Q: The target is a JAB1/MPN/MOV34 metalloenzyme domain-containing protein, with this sequence: MAALHGQQNVFYIPSSVEKEMSKHMFLSLPQEACGVLLGETAAGGIRISRFQPIRNVAPDPLHHFALDDAEWIRCVFSEPKLIGIFHSHPHTRPVPSVEDIQALPAFAGLLQMYLIGSPDLTVGLRSHMHLNGYQIESSKVQQDQSHHIVPSYNLLPVPLCVT

The starting design is a 91-residue minibinder: QKRSRRRRKEAEMEERFERLLEAFRSYFEYLFRRYHQGSNAEERRRAQRYIVRRLRRFAKYLRKEAEKRGLSFEIDFYVTPGGITFYLSRR

Structure prediction before any mutation:
Amino acid sequence: MAALHGQQNVFYIPSSVEKEMSKHMFLSLPQEACGVLLGETAAGGIRISRFQPIRNVAPDPLHHFALDDAEWIRCVFSEPKLIGIFHSHPHTRPVPSVEDIQALPAFAGLLQMYLIGSPDLTVGLRSHMHLNGYQIESSKVQQDQSHHIVPSYNLLPVPLCVT
Amino acid sequence: QKRSRRRRKEAEMEERFERLLEAFRSYFEYLFRRYHQGSNAEERRRAQRYIVRRLRRFAKYLRKEAEKRGLSFEIDFYVTPGGITFYLSRR
Repeated sequence: MAALHGQQNVFYIPSSVEKEMSKHMFLSLPQEACGVLLGETAAGGIRISRFQPIRNVAPDPLHHFALDDAEWIRCVFSEPKLIGIFHSHPHTRPVPSVEDIQALPAFAGLLQMYLIGSPDLTVGLRSHMHLNGYQIESSKVQQDQSHHIVPSYNLLPVPLCVT
Repeated sequence: QKRSRRRRKEAEMEERFERLLEAFRSYFEYLFRRYHQGSNAEERRRAQRYIVRRLRRFAKYLRKEAEKRGLSFEIDFYVTPGGITFYLSRR
């Protein structure tokens, strides 16, 4: 909580990483694609260095995602630069859903960044991924004398810069 | 110096385990809310079986990673209609 920094302004993503994410998304259609992102905090934001695709093991993968447990746990212990999560919206804009917000407690203690992608299937054009970035934020809901403190989580939009 | 660095690494790894367990608890609480609210008993039983299967996989892989790193933890869980409770104990 106190470890949050007011420094986060831009997410920097290498073109090669964005292309890997796009490839994974398109290969997964019509299912939601997911995976994790590695990188570092730096002055002016987060610098993404790698994307790790992870299998979607949700019971209804057309509308939801769940990271494969073995791959997720391995990343947590084996990837010290683990910093973010990605999933796709096959049929809607890359904007957080109510369910995406409700699921944030699963990631907020481990991850800082949340990326959402959607396909652009325009006929006659090269397929493209529309990608949005969000900072995972927590806040306290109640702090008066008698009330239990309940954390609230949200996704704050952050510009993406392709490098 | 060597002993100090070893204790620091052990503390960092233990904290990482605690953060992972909390994230895991939160995720399964979300799954419980998402799926256990099914409209009939059969849907709720399927959801419970899925959740238990995922919990067993999680515990298996967490124990495997802990053993690789010389950590000893015991994880137990208890699923009720009202939620999921985790017990973490050290050996």

Where do they meet?

A: Binder helices 1 and 2 lie against a target helix whose I73, V76 and F77 form a hydrophobic patch, with acidic D68 and D69 nearby. Binder helix 1 also reaches the target's stretch from E99 to A106. All structures and outcomes here are predictions, with no measurements behind them.

Q: What does Y to L at position 30 do?

A: It is predicted to be damaging. In helix 1, Y30 rests against the target's Q102 and A103, whereas leucine reaches only A103. Binder R34 also loses its salt bridge to target E99. The starting design remains the baseline, the best so far, on which each candidate is built.

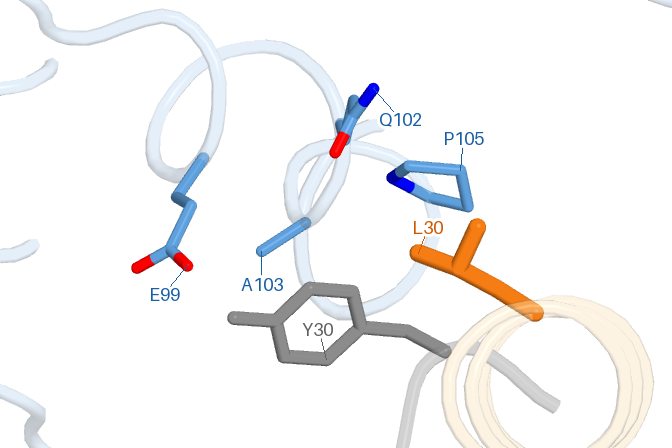
Y to L at position 30 near target E99, Q102, A103 and P105, with the old side chain gray, the new one orange and the target's residues blue. Each close-up shows one of several predicted models, with close polar atoms joined by dashes; the text goes by what most predictions agree on, which may be fewer bonds.

Q: And F to Y at position 24 with E to Y at position 65?

A: The modelled interface improves, and both mutations enter the baseline. In helix 1, F24 has no lasting contact, but Y24 hydrogen-bonds to target D69 and leans on W72. In helix 2, E65 lies against target I73 and F77, while Y65 meets R74 and F77. An aromatic ring plausibly suits that hydrophobic surface better than a carboxylate, though either mutation could be responsible.

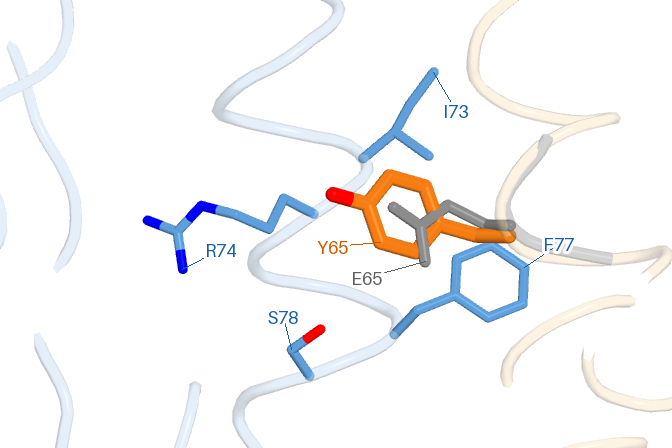
E to Y at position 65, with target I73, R74, F77 and S78.

Q: What about Y to L at position 61 with A to N at position 66?

A: This candidate is predicted to bind far more weakly. Leucine keeps the tyrosine's contacts with target A70 and I73 and adds D69, while N66 gives up alanine's faint touch on F77. Binder R54 also stops nestling against D69. These modest shifts in helix 2 do not explain so large a drop.

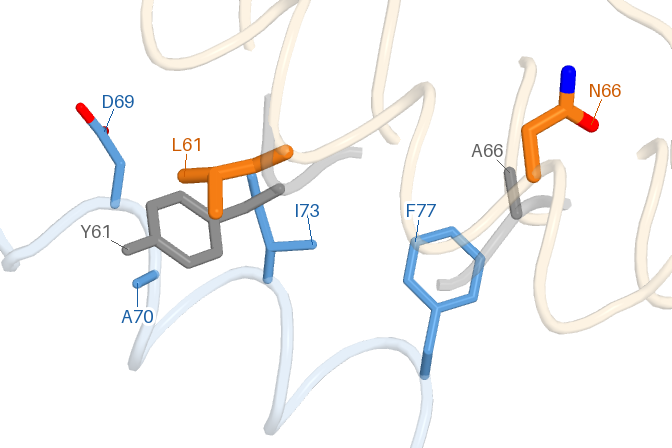
Y to L at position 61 and A to N at position 66, with target D69, A70, I73 and F77.

Q: How does R to K at position 16 fare with Y to F at position 24?

A: The pair is predicted to be tolerated, leaving the baseline unchanged. In helix 1, R16 hydrogen-bonds to the target backbone at V76 and E79, and lysine keeps the V76 bond. F24 loses the contacts with target D69 and W72. Since these seem dispensable, Y65 may account for more of the earlier gain.

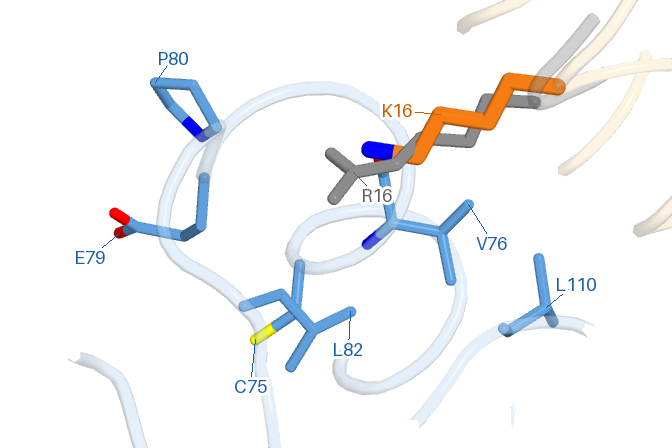
R to K at position 16, with target V76, E79 and L110.

Q: And R to W at position 16 with R to K at position 54?

A: Together they are expected to reduce affinity. Tryptophan trades arginine's backbone bonds for nonpolar contact with target V76 and F77, and binder M13 loses F77. In helix 2, K54 keeps the salt bridge to target D69 but not arginine's snug fit against it. Either change could carry the cost.

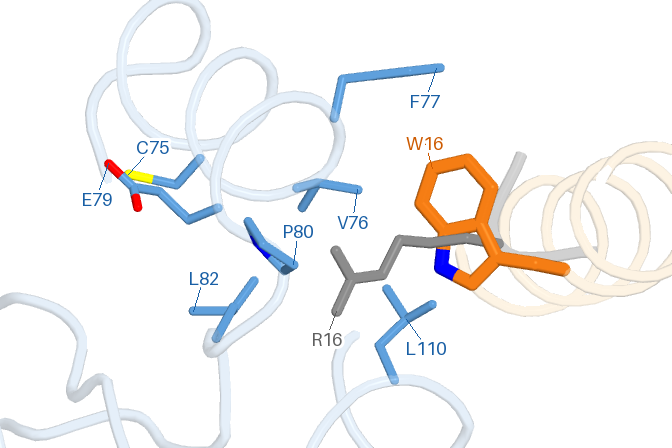
R to W at position 16, with target V76, F77 and E79.

Q: What happens with M to Y at position 13?

A: Predicted binding holds steady, so the baseline keeps M13. Both side chains lie against target F77 from helix 1. Binder R69 loses its hold on F77, and binder Y61 its contact with I73, at no evident net cost.

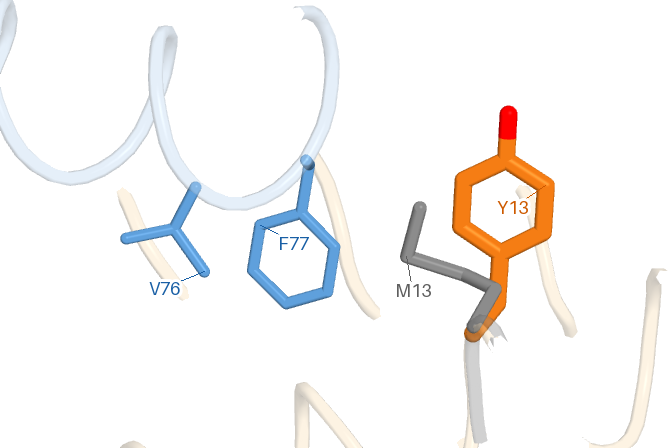
M to Y at position 13, with target V76 and F77.

Q: What of R to H at position 16 with R to W at position 19?

A: The modelled interface deteriorates. H16 touches target V76 and L110 without arginine's backbone bonds. One turn along, R19 hydrogen-bonds to the backbone of target G109 and rests on L110, whereas tryptophan only lies against them. Rigid rings may fit here less well than flexible chains.

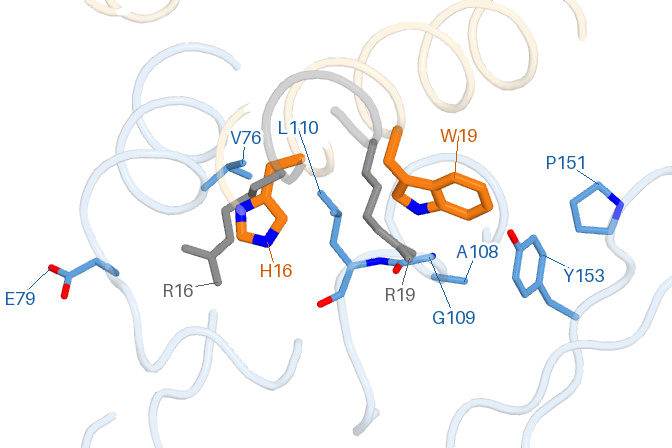
R to H at position 16 and R to W at position 19, with target V76, E79, G109 and L110.

Q: Suppose F goes to Y at both positions 17 and 58?

A: Binding is predicted to weaken. Y17 keeps phenylalanine's contact with target F77. In helix 2, Y58 keeps target I73, adds D69 and hydrogen-bonds to W72, while binder Y24 loses W72. The tyrosines may compete for room, or a hydroxyl may be costly to bury. Added contacts need not mean a better design.

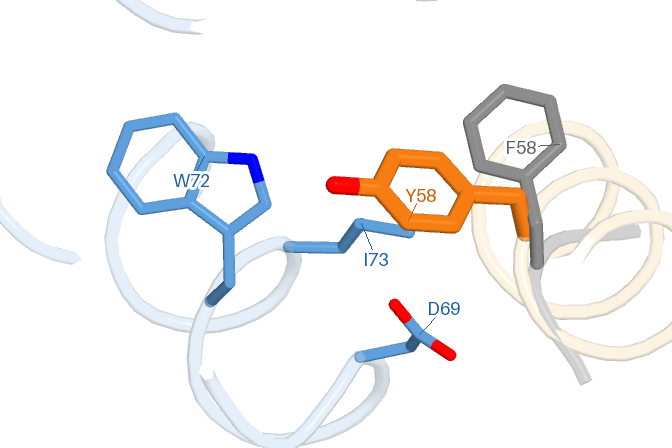
F to Y at position 58, with target D69, W72 and I73.

Q: What does R to K at position 16 do alone?

A: It is predicted to be tolerated, and the baseline stays. Here lysine rests against target V76 with neither backbone bond, and binder R19 slips off L110. Those bonds therefore appear optional, at least when the side chain remains long, flexible and positive.

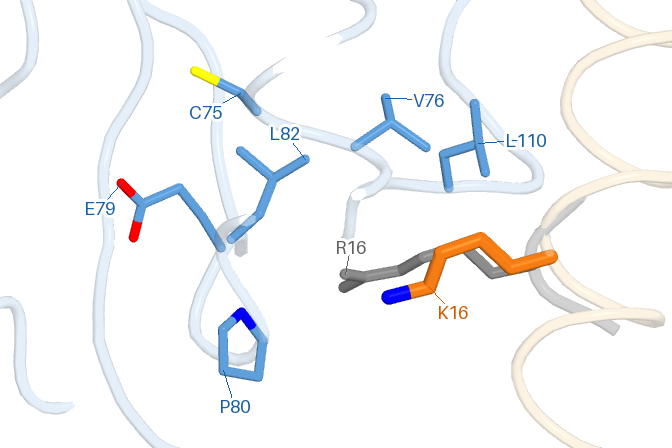
R to K at position 16, with target V76, E79, P80 and L82.

Q: And S to K at position 26 with Y to F at position 27?

A: This pair is expected to reduce affinity sharply. In helix 1, K26 keeps serine's contact with target P105 and adds a hydrogen bond to Y153, while F27 meets A106 just as tyrosine does. The contacts offer no explanation, though lysine may be too large for serine's place.

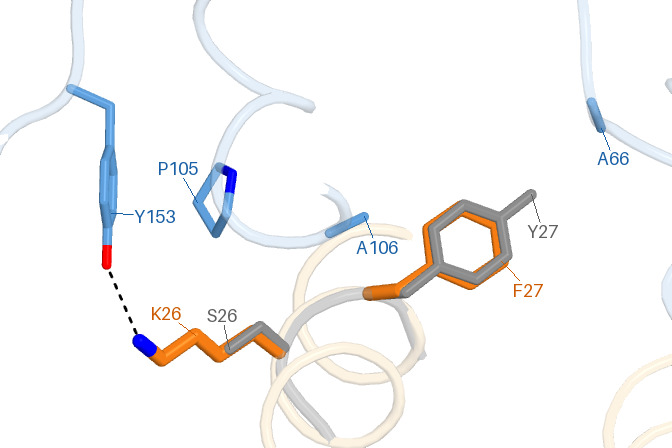
S to K at position 26 and Y to F at position 27, with target P105, A106 and Y153.

Q: How about R to E at position 19 with Y to R at position 35?

A: The combination is predicted to be damaging. Glutamate still touches target L110 but has no donor for the G109 backbone. Y35 in helix 1 lies against target P59 and hydrogen-bonds to D60, whereas arginine finds no stable partner. Binder R34 also loses its bond to target H64.

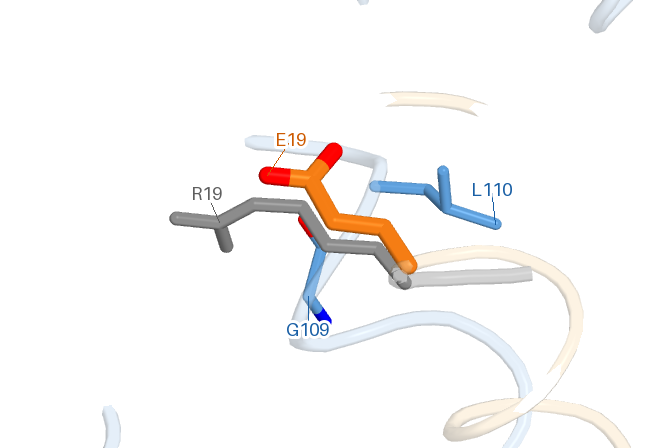
R to E at position 19, with target G109 and L110.

Q: What about R to L at position 19?

A: Expected affinity is about the same, and the baseline keeps R19. Leucine sits against target G109 and L110 without the hydrogen bond, while binder R16 gains a bond to the backbone of target L82. Nonpolar contact seems sufficient at position 19.

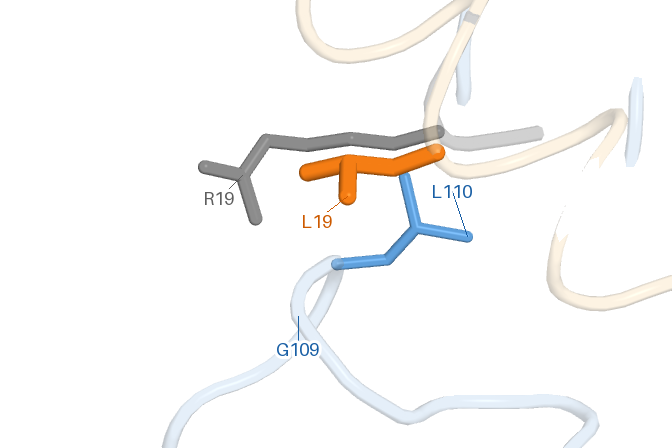
R to L at position 19, with target G109 and L110.

Q: And R to I at position 16 with Y to R at position 35?

A: This candidate is predicted to bind more weakly. Isoleucine lacks the backbone bonds and only grazes target V76 and L110, and R35 again loses P59 and D60. Both candidates with R35 suffer, which suggests the tyrosine matters, but neither isolates it.

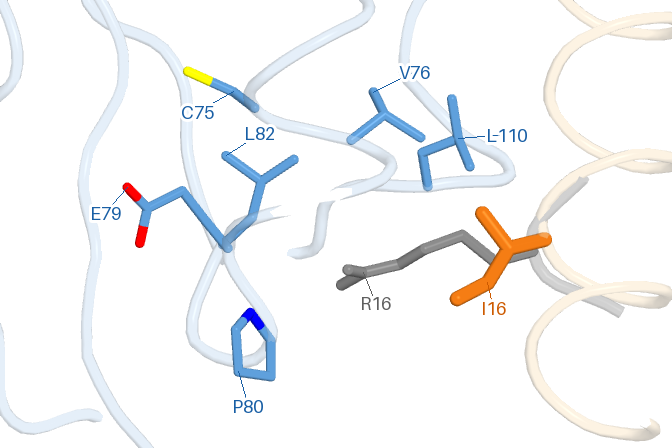
R to I at position 16, with target V76, E79 and L110.

Q: What comes of R to L at position 3 with A to G at position 23?

A: The pair is predicted to be advantageous and joins the baseline. Position 3 has no lasting target contact either way. A23 rests on target A106, while glycine just brushes P105 and A106. Binder R16 gains target L110, Y24 gains I73, and Y50 bonds to the backbone of target V57. Losing a methyl group may let helix 1 settle closer, although L3 could contribute indirectly.

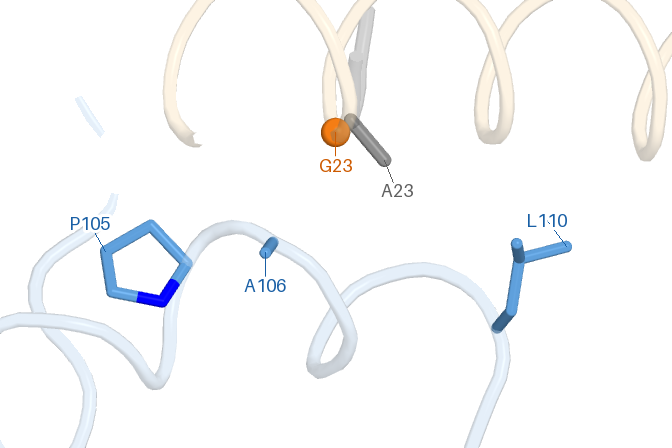
A to G at position 23, with target P105, A106 and L110.

Q: And R to E at position 6 with R to L at position 19?

A: The modelled interface neither improves nor deteriorates, so neither is kept. Position 6 stays clear of the target with either charge, and leucine matches arginine's contacts with target G109 and L110.

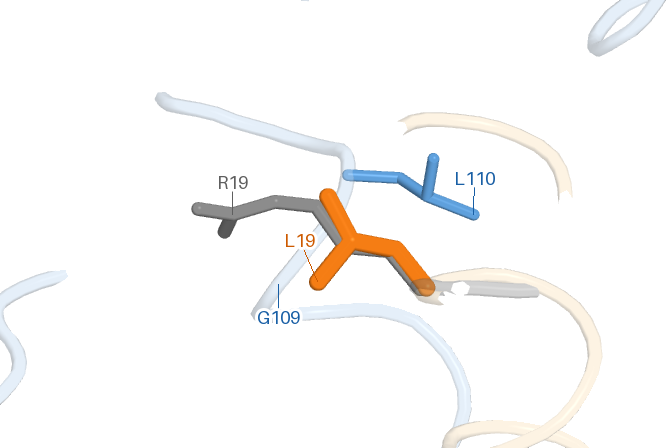
R to L at position 19, with target G109 and L110.

Q: What about R to Q at position 19 with Y to V at position 27?

A: They are predicted to be tolerated, with the baseline unchanged. Q19 retains target G109 and L110, and V27 retains A106. This casts suspicion on K26 in the earlier pair with F27. Binder Y30 loses target Q102 and A103 without evident cost, so lost contact alone may not explain the result for L30.

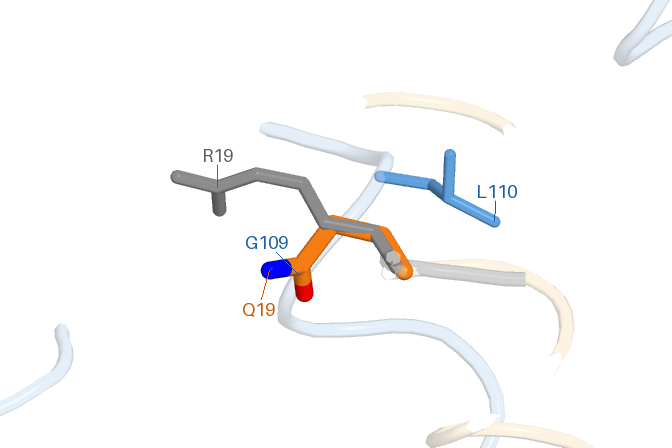
R to Q at position 19, with target G109 and L110.

Q: What does F to V at position 58 do?

A: It is expected to enhance affinity and becomes part of the baseline. F58 by now only skims target D69 and I73. Valine fits against D69, and binder L62 gains I73, although binder R34 and Y35 lose target D60. A smaller side chain may let helix 2 seat better, consistent with the damage from the pair containing Y58.

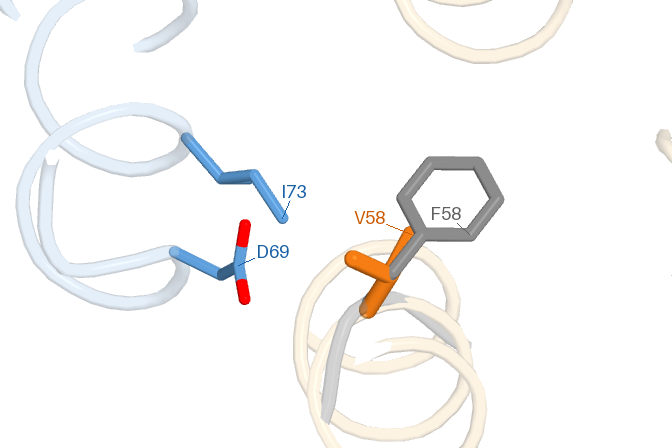
F to V at position 58, with target D69 and I73.

Q: Which design is best overall?

A: That candidate, which carries L3, G23, Y24, V58 and Y65. It is predicted to bind far more tightly than the start, with a confidently modelled interface. Its sequence is: QKLSRRRRKEAEMEERFERLLEGYRSYFEYLFRRYHQGSNAEERRRAQRYIVRRLRRVAKYLRKYAEKRGLSFEIDFYVTPGGITFYLSRR

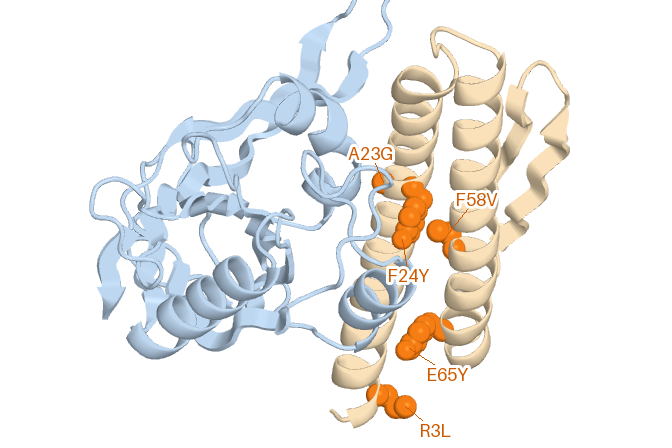
The whole final complex, target pale blue and binder pale orange, with side chains that differ from the start as orange spheres.

Q: What does this target want from a binder?

A: The predictions favor nonpolar and aromatic cover for the target's W72, I73, V76 and F77, supplied by binder M13, F17, L20, Y24, Y61, L62 and Y65. Around it, binder R54, R57 and R34 form salt bridges with target D69, D68 and E99 respectively.

They also favor small side chains at binder position 58 and probably 23, arginine or lysine at 16, and tyrosine at 30 and probably 35. Position 19 accepts arginine, leucine or glutamine, and 27 accepts valine.

They disfavor leucine at 30 and, most strongly, K26 with F27 and L61 with N66. Rings or isoleucine at 16, tryptophan or glutamate at 19, arginine at 35, lysine at 54 and tyrosine at 17 or 58 also warrant caution, though each appears only in a pair and cannot be blamed alone.